The target is a tail assembly chaperone, or possibly one domain of it. Its binding site is a largely helical surface that mixes hydrophobic and charged side chains.

Target sequence: MEKKQIVTVYQDVKNILYDVRNKAYITGNSRKASGAANYEAGSKMQASEDTEEDDQLKRSLTTYFTGLKSKLGEYLDEDTTTTNNLITQIIEDEGILKLAFRLPTNYNNASADALGAGIHAYLVDMVLADWFTITNPTDVKSYIDHATVQLEDVKAALYKRSRPTRPTRPKFPKPEEETPSNP

Starting design, a 72-residue minibinder: SKKERRIKKLIREIKRVIRWIKRAMKLLAKVIKSAKDGDKDNKALINFLIFRIMMLTQRLKSLIKLLKKAKS

Predicted starting complex, target first:
């Protein structure tokens, strides 16, 4: 009655950090363009590739990926999700983080890309909010609000797909659910 | 000189983390004041800032331990 499948979402660390740096760079350029008094403030918003700023972004990503695992924990398969003792190594090597979900067998695997996109956006927003607490605190609320919407949408999608079971219906000689017969 | 260079790097990072904690606490105080004045729902922002301060404090403790080890 509780057949589950593993749906794995991959998060490419390089792509997350690229989007973080790109958005910080664009935002900083917009600040610079608004006047000479804002040039220094805009420059401080931009993360460079120097070791100290890179380390900060990687630590921030580690923090919010770990927090995300906790927030999604009831849906996760711990055997195939990236463990806490591997997260730092994978992030420092710019590797791939896995979130493996235990979902009903009728879950639409095409939705995994949409789920991954929501999780990607969440992580980018949280790392940016973390960075902008230092350099652009006025905008932090908007990033947190957007990240919250992304996470709530992700949770709602995971929750809805885990609900649509009926109390027992006899299964005749076809033991699988026949979900593929109706794409 | 290499030992001294590592110690200077750690002290610099400790100062940065302390500044980050102070800025996060300052923003948190502003947000809490707005909530008491009946302002918008800022629960997500408050939770974010509390969590960030907690994680930065753990980072600071780790850096202090590394600094003590580097001086020994």
């Amino acid at each position: 009655m509780e057949k589950k499948q593993i749906v794995t979402v991959y998060q490419d660390v390089k792509n997350i950090l690229y989007d973080v740096r790109n958005k910080a760079y664009i935002t900083g350029n917009s600040r610079k363009a608004s006047g000479a008094a804002n040039y220094e403030a805009g420059s401080k918003m931009q993360a460079s590739e120097d070791t100290e700023e890179d380390d900060q972004l990687k630590r921030s990503l580690t923090t919010y990926f770990t927090g995300l695992k906790s927030k999604l924990g009831e849906y996760l398969d711990e055997d195939t999700t990236t463990t806490n003792n591997l997260i730092t190594q994978i992030i420092e090597d710019e590797g791939i983080l896995k979130l493996a979900f235990r979902l009903p067998t009728n879950y639409n695997n095409a939705s995994a890309d949409a789920l991954g996109a929501g999780i990607h956006a969440y992580l980018v927003d949280m790392v940016l909010a973390d960075w902008f607490t230092i350099t652009n605190p006025t905008d932090v609320k908007s990033y947190i609000d957007h990240a919250t919407v992304q996470l709530e949408d992700v949770k709602a999608a995971l929750y809805k797909r885990s609900r649509p079971t009926r109390p027992t219906r006899p299964k005749f000689p076809k033991p699988e659910e026949e979900t593929p017969s109706n794409p | 000189s290499k030992k001294e260079r590592r110690i200077k790097k750690l002290i610099r990072e400790i100062k940065r983390v302390i500044r980050w904690i102070k800025r996060a606490m300052k923003l948190l105080a502003k947000v809490i004041k707005s909530a008491k004045d009946g302002d918008k729902d800022n629960k997500a922002l408050i939770n974010f800032l509390i969590f960030r301060i907690m994680m930065l404090t753990q980072r600071l403790k780790s850096l202090i331990k590394l600094l003590k080890k580097a001086k020994s």

The binder's two helices and connecting loop face the target from Glu52 to Tyr64 and from Met126 to Thr148. All structures and binding effects here come from computation, with nothing measured in the laboratory. Mutations are always in the binder, and each mutant is compared with the parent sequence, the best design so far.

## Mutant 1

What do Phe48Tyr and Arg52Glu, both in helix 2, do to binding?

Prediction: Predicted affinity falls sharply, and no reliable complex emerges. In the parent, Phe48 nestles among target Tyr64, Met126, Ala129, Asp130, Val140 and Ile144, while Arg52 forms a salt bridge with Asp130. Tyrosine may push a hydroxyl into a mostly hydrophobic pocket, and glutamate would be expected to repel Asp130.

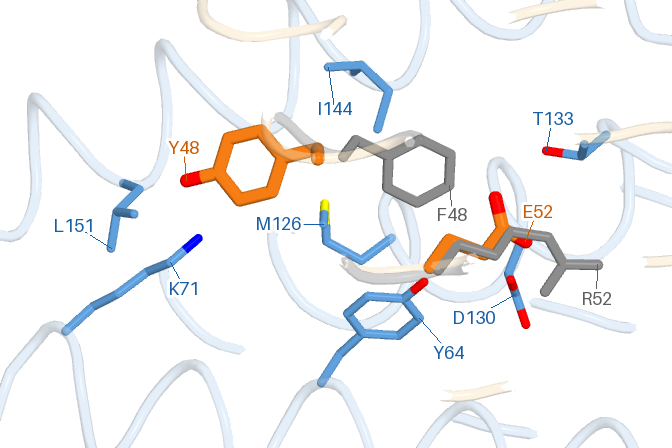
Phe48Tyr and Arg52Glu are overlaid on the parent pose near Tyr64, Met126 and Asp130, with old side chains gray, new ones orange and target residues blue. Dashes in these pictures mark polar contacts in a single prediction; some don't hold up in repeat predictions, and the text doesn't count them.

## Mutant 2

How does helix 2 respond to Phe48Asp with Arg59Glu?

Prediction: The mutant scores far below the parent, with no dependable binding mode. Binder Arg59 lies against the target's own Arg59, so reversing its charge looks attractive. Any benefit is probably swamped by placing a carboxylate in the Phe48 pocket, beside target Asp130.

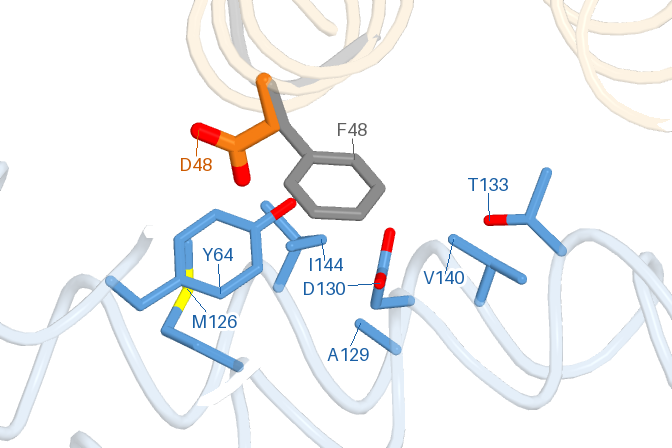
Phe48Asp is overlaid on the parent pose among target Tyr64, Met126, Asp130 and Ile144.

## Mutant 3

What follows from Arg16Lys in helix 1 and Asp41Ser in the loop?

Prediction: Predicted binding is improved, and both mutations enter the parent sequence. Asp41 only grazes target Lys141, whereas Ser41 makes a backbone hydrogen bond to it. That may offset the losses: Lys16 gives up arginine's salt bridge to target Glu52, and binder Leu27 leaves Val140.

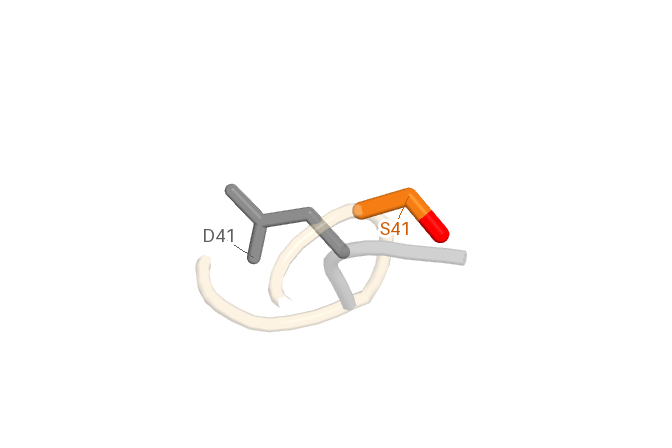
Asp41Ser is shown with no target residue near enough to be drawn.

## Mutant 4

How does Arg12Asn in helix 1 fare alongside Phe48Met?

Prediction: It underperforms heavily in silico, and its placement becomes uncertain. Asparagine cannot keep Arg12's salt bridge to target Glu52. Methionine is hydrophobic, but may fill the pocket less well than a rigid, flat ring.

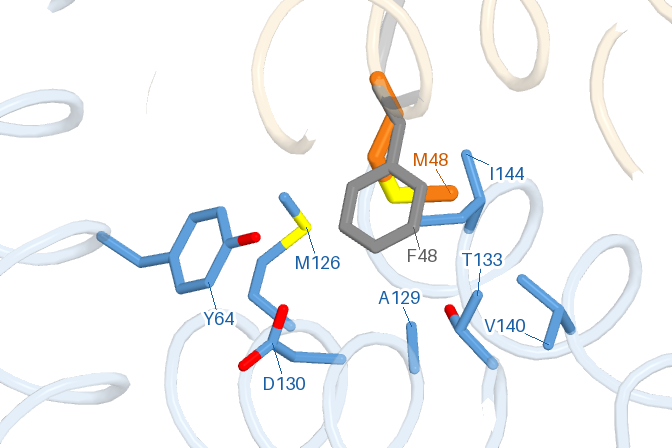
Phe48Met is overlaid on the parent pose near target Tyr64, Met126 and Val140.

## Mutant 5

What is the effect of Trp20Leu in helix 1 plus Leu45Met in helix 2?

Prediction: Predicted binding is reduced. Leu20 retains tryptophan's contact with target Ile134 but loses Gln56. Met45 adds target Val140 to leucine's contact with Lys141, and binder Phe48 picks up Thr133, so extra contacts do not guarantee a better design.

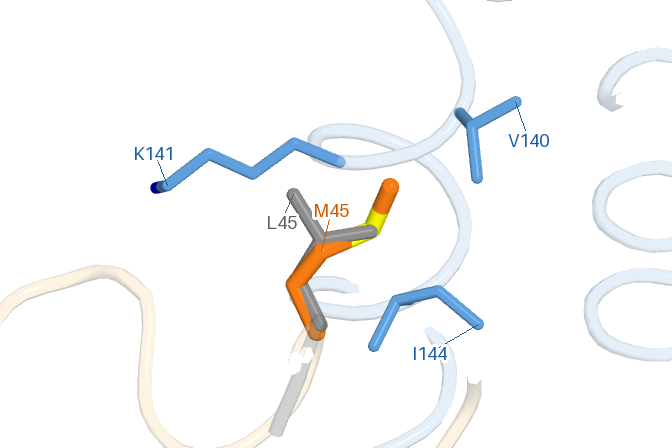
Leu45Met appears beside target Val140, Lys141 and Ile144.

## Mutant 6

What happens with Asn42Asp in the loop and Phe48Trp?

Prediction: Expected affinity drops steeply, leaving no trustworthy pose. Asn42 rests on target Lys141, which in principle could welcome an aspartate. The likelier problem is that tryptophan is too bulky for the pocket, though the pairing leaves this open.

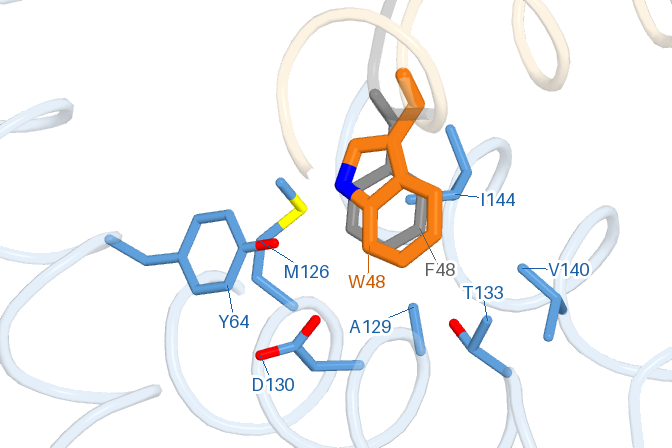
Phe48Trp is shown among target Tyr64, Met126, Ala129 and Val140.

## Mutant 7

Where does Leu27Arg in helix 1, combined with Arg52Met, leave the design?

Prediction: It scores below the parent. Arg27 trades packing on target Pro137 for a hydrogen bond to its backbone, and binder Lys16 gains one to Gln56. Met52 still touches target Thr133 but loses the salt bridge and backbone hydrogen bond to Asp130, plausibly the larger cost.

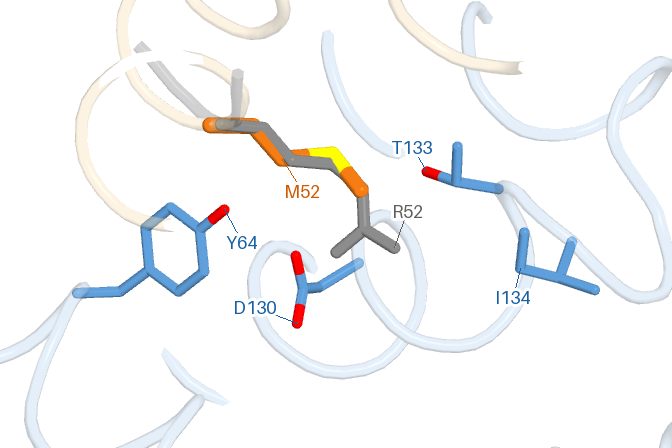
Arg52Met is drawn near target Asp130, Thr133 and Ile134.

## Mutant 8

How do Asn42Ala and Leu45Met perform together?

Prediction: Predicted affinity falls. Ala42 loses contact with target Lys141, while Met45 spreads across Val140, Lys141 and Ile144. Binder Ser41 swaps its backbone hydrogen bond for other hydrogen bonds to Lys141 and Asp145. Both mutants containing Met45 lose ground, suggesting that branched leucine fits better, although neither isolates it.

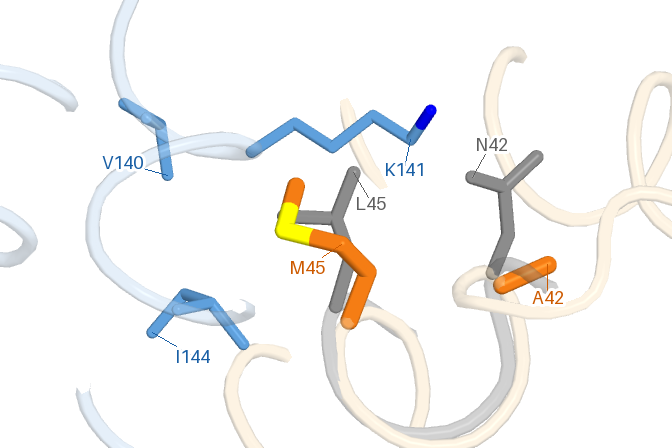
Asn42Ala and Leu45Met are shown by target Val140, Lys141 and Ile144.

## Mutant 9

What comes of Ser41Arg with Leu45Glu?

Prediction: Modelled binding is greatly reduced, and the binder finds no convincing position. Both parent residues engage target Lys141. Arginine may repel that lysine, while glutamate, despite its complementary charge, would sit near hydrophobic Val140 and Ile144.

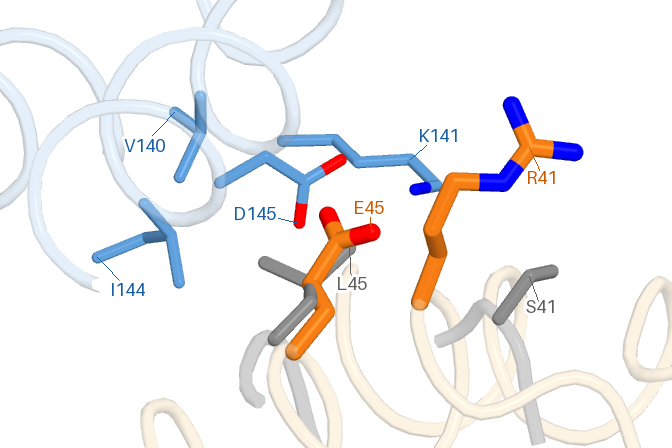
Ser41Arg and Leu45Glu are overlaid on the parent pose near target Val140, Lys141, Ile144 and Asp145.

## Mutant 10

What do Ala44Gly and Arg59Met do in helix 2?

Prediction: The mutant scores far lower and lacks a reliable pose. Ala44 only brushes target Ile144, Asp145 and Thr148, and methionine removes a like-charge pairing with target Arg59, so the contacts do not explain the drop. Glycine may destabilize the helix.

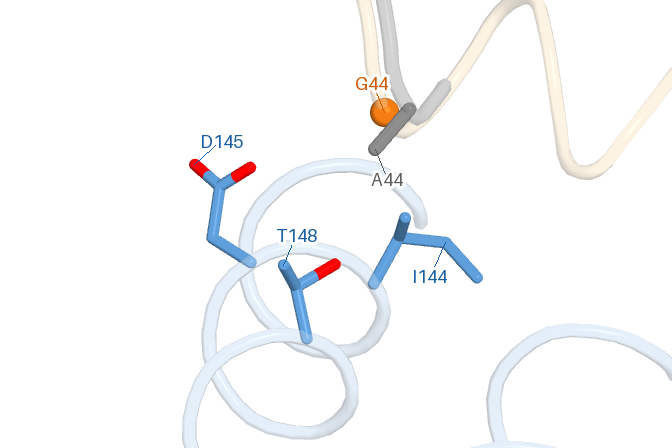
Ala44Gly is shown opposite target Ile144, Asp145 and Thr148.

## Mutant 11

How does helix 1 respond to Arg12His and Ala24Pro?

Prediction: The pair underperforms in silico. His12 replaces the salt bridge to target Glu52 with a hydrogen bond, although binder Lys16 now bridges to that glutamate. Pro24 packs against target Thr133, which alanine hardly reaches, and binder Leu27 regains Val140, but Arg52 loses Thr133. Proline may also strain the helix.

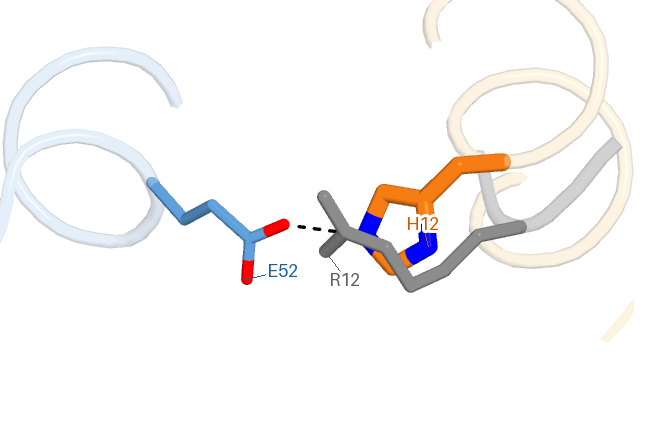
Arg12His is drawn with target Glu52.

## Mutant 12

What results from Ala24His with Leu45His?

Prediction: Computed affinity falls a long way, with no well-defined complex. Histidine may crowd target Thr133 where alanine just fits. At position 45, a polar ring probably substitutes poorly for leucine against the hydrocarbon stem of target Lys141.

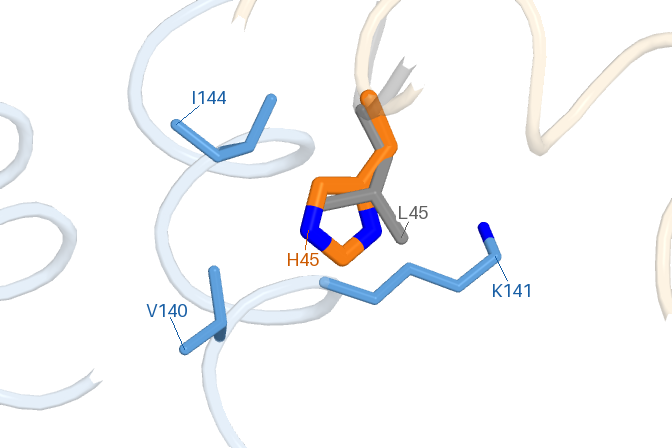
Leu45His is overlaid on the parent pose beside target Val140, Lys141 and Ile144.

## Mutant 13

How does Trp20Asp fare with Phe51Tyr in helix 2?

Prediction: This mutant outperforms the parent in silico, and both mutations are kept. Tyr51 preserves the ring's packing on target Thr63 and Tyr64 and adds a hydrogen bond to the Thr63 backbone, a possible source of the gain. Asp20 keeps target Ile134 but loses Gln56, which now hydrogen-bonds to binder Lys16. Tryptophan's bulk appears dispensable here.

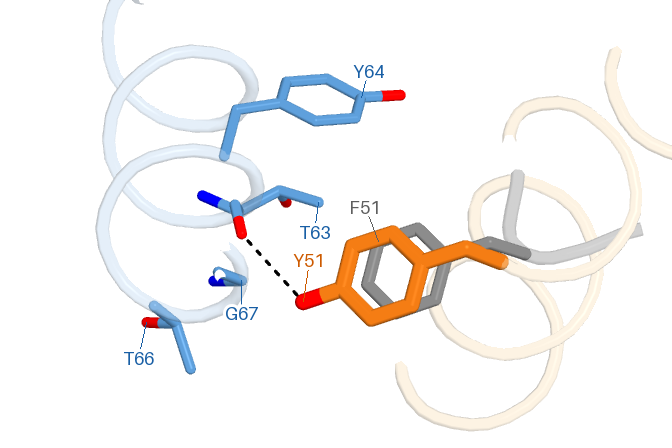
Phe51Tyr is shown against target Thr63, Tyr64, Thr66 and Gly67.

## Mutant 14

What is the effect of Arg23Met and Ala24Thr in helix 1?

Prediction: Predicted affinity rises, and both mutations carry forward. Met23 packs on target Ile134 as arginine does, and an uncharged side chain may suit that hydrophobic neighbor better. Thr24, like alanine, only skims target Thr133. Binder Arg52 also recovers its hydrogen bond to the Asp130 backbone.

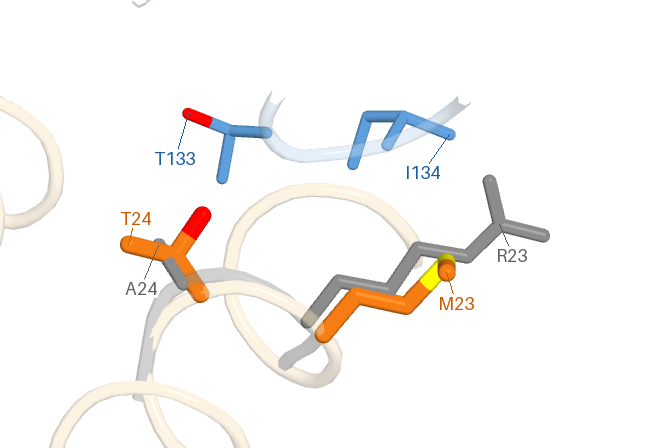
Arg23Met and Ala24Thr appear beside target Thr133 and Ile134.

## Mutant 15

What happens with Ala44Tyr and Arg59Tyr?

Prediction: Predicted binding is reduced. Tyr44 packs on target Thr148, which alanine scarcely touches. Tyr59 rests on target Arg59 without charge repulsion, and binder Glu13 gains a salt bridge to that arginine. Binder Asn42, however, loses its hydrogen bond to Lys141, perhaps because the larger residue at 44 shifts the loop.

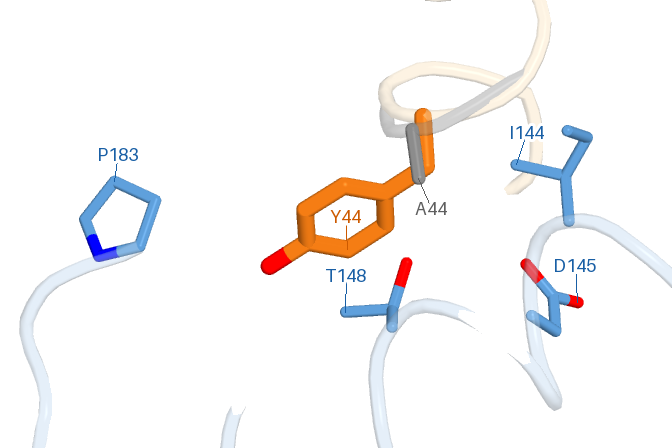
Ala44Tyr is shown near target Ile144, Asp145 and Thr148.

## The resulting design

Mutant 14 is the best overall, scoring far above the starting design with a confidently predicted interface. It carries Arg16Lys, Trp20Asp, Arg23Met, Ala24Thr, Asp41Ser and Phe51Tyr.

Final sequence: SKKERRIKKLIREIKKVIRDIKMTMKLLAKVIKSAKDGDKSNKALINFLIYRIMMLTQRLKSLIKLLKKAKS

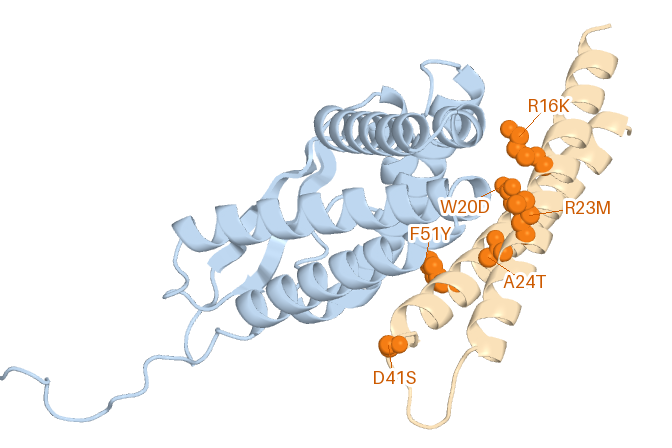
The final complex has the target in pale blue, the binder in pale orange and side chains that differ from the start as orange spheres.

## What the target wants

Because mutations come in pairs, individual preferences are inferences. The predictions most strongly favor phenylalanine at binder position 48, in the pocket formed by target Tyr64, Met126, Ala129, Val140 and Ile144. They also favor arginines at 52 and 12, paired with target Asp130 and Glu52 respectively.

Around these anchors, they favor Leu45 on target Val140 and Lys141, with small, polar Ser41 and Asn42 hydrogen-bonding to that lysine. Binder Met23 and Leu27 supply hydrophobic cover for target Ile134 and Pro137, and Met55 for Thr63. Tyr51 packs on target Thr63 and Tyr64, although its hydrogen bond is not retained in the final model.

The predictions disfavor replacing Phe48, putting polar or charged residues at 45, removing the positive charge at 12 or 52, and introducing glycine or proline into the helices. Alanine at 44 and arginine at 59 are also best left in place: despite the latter's like-charged neighbor, every mutant that changes either one scores lower.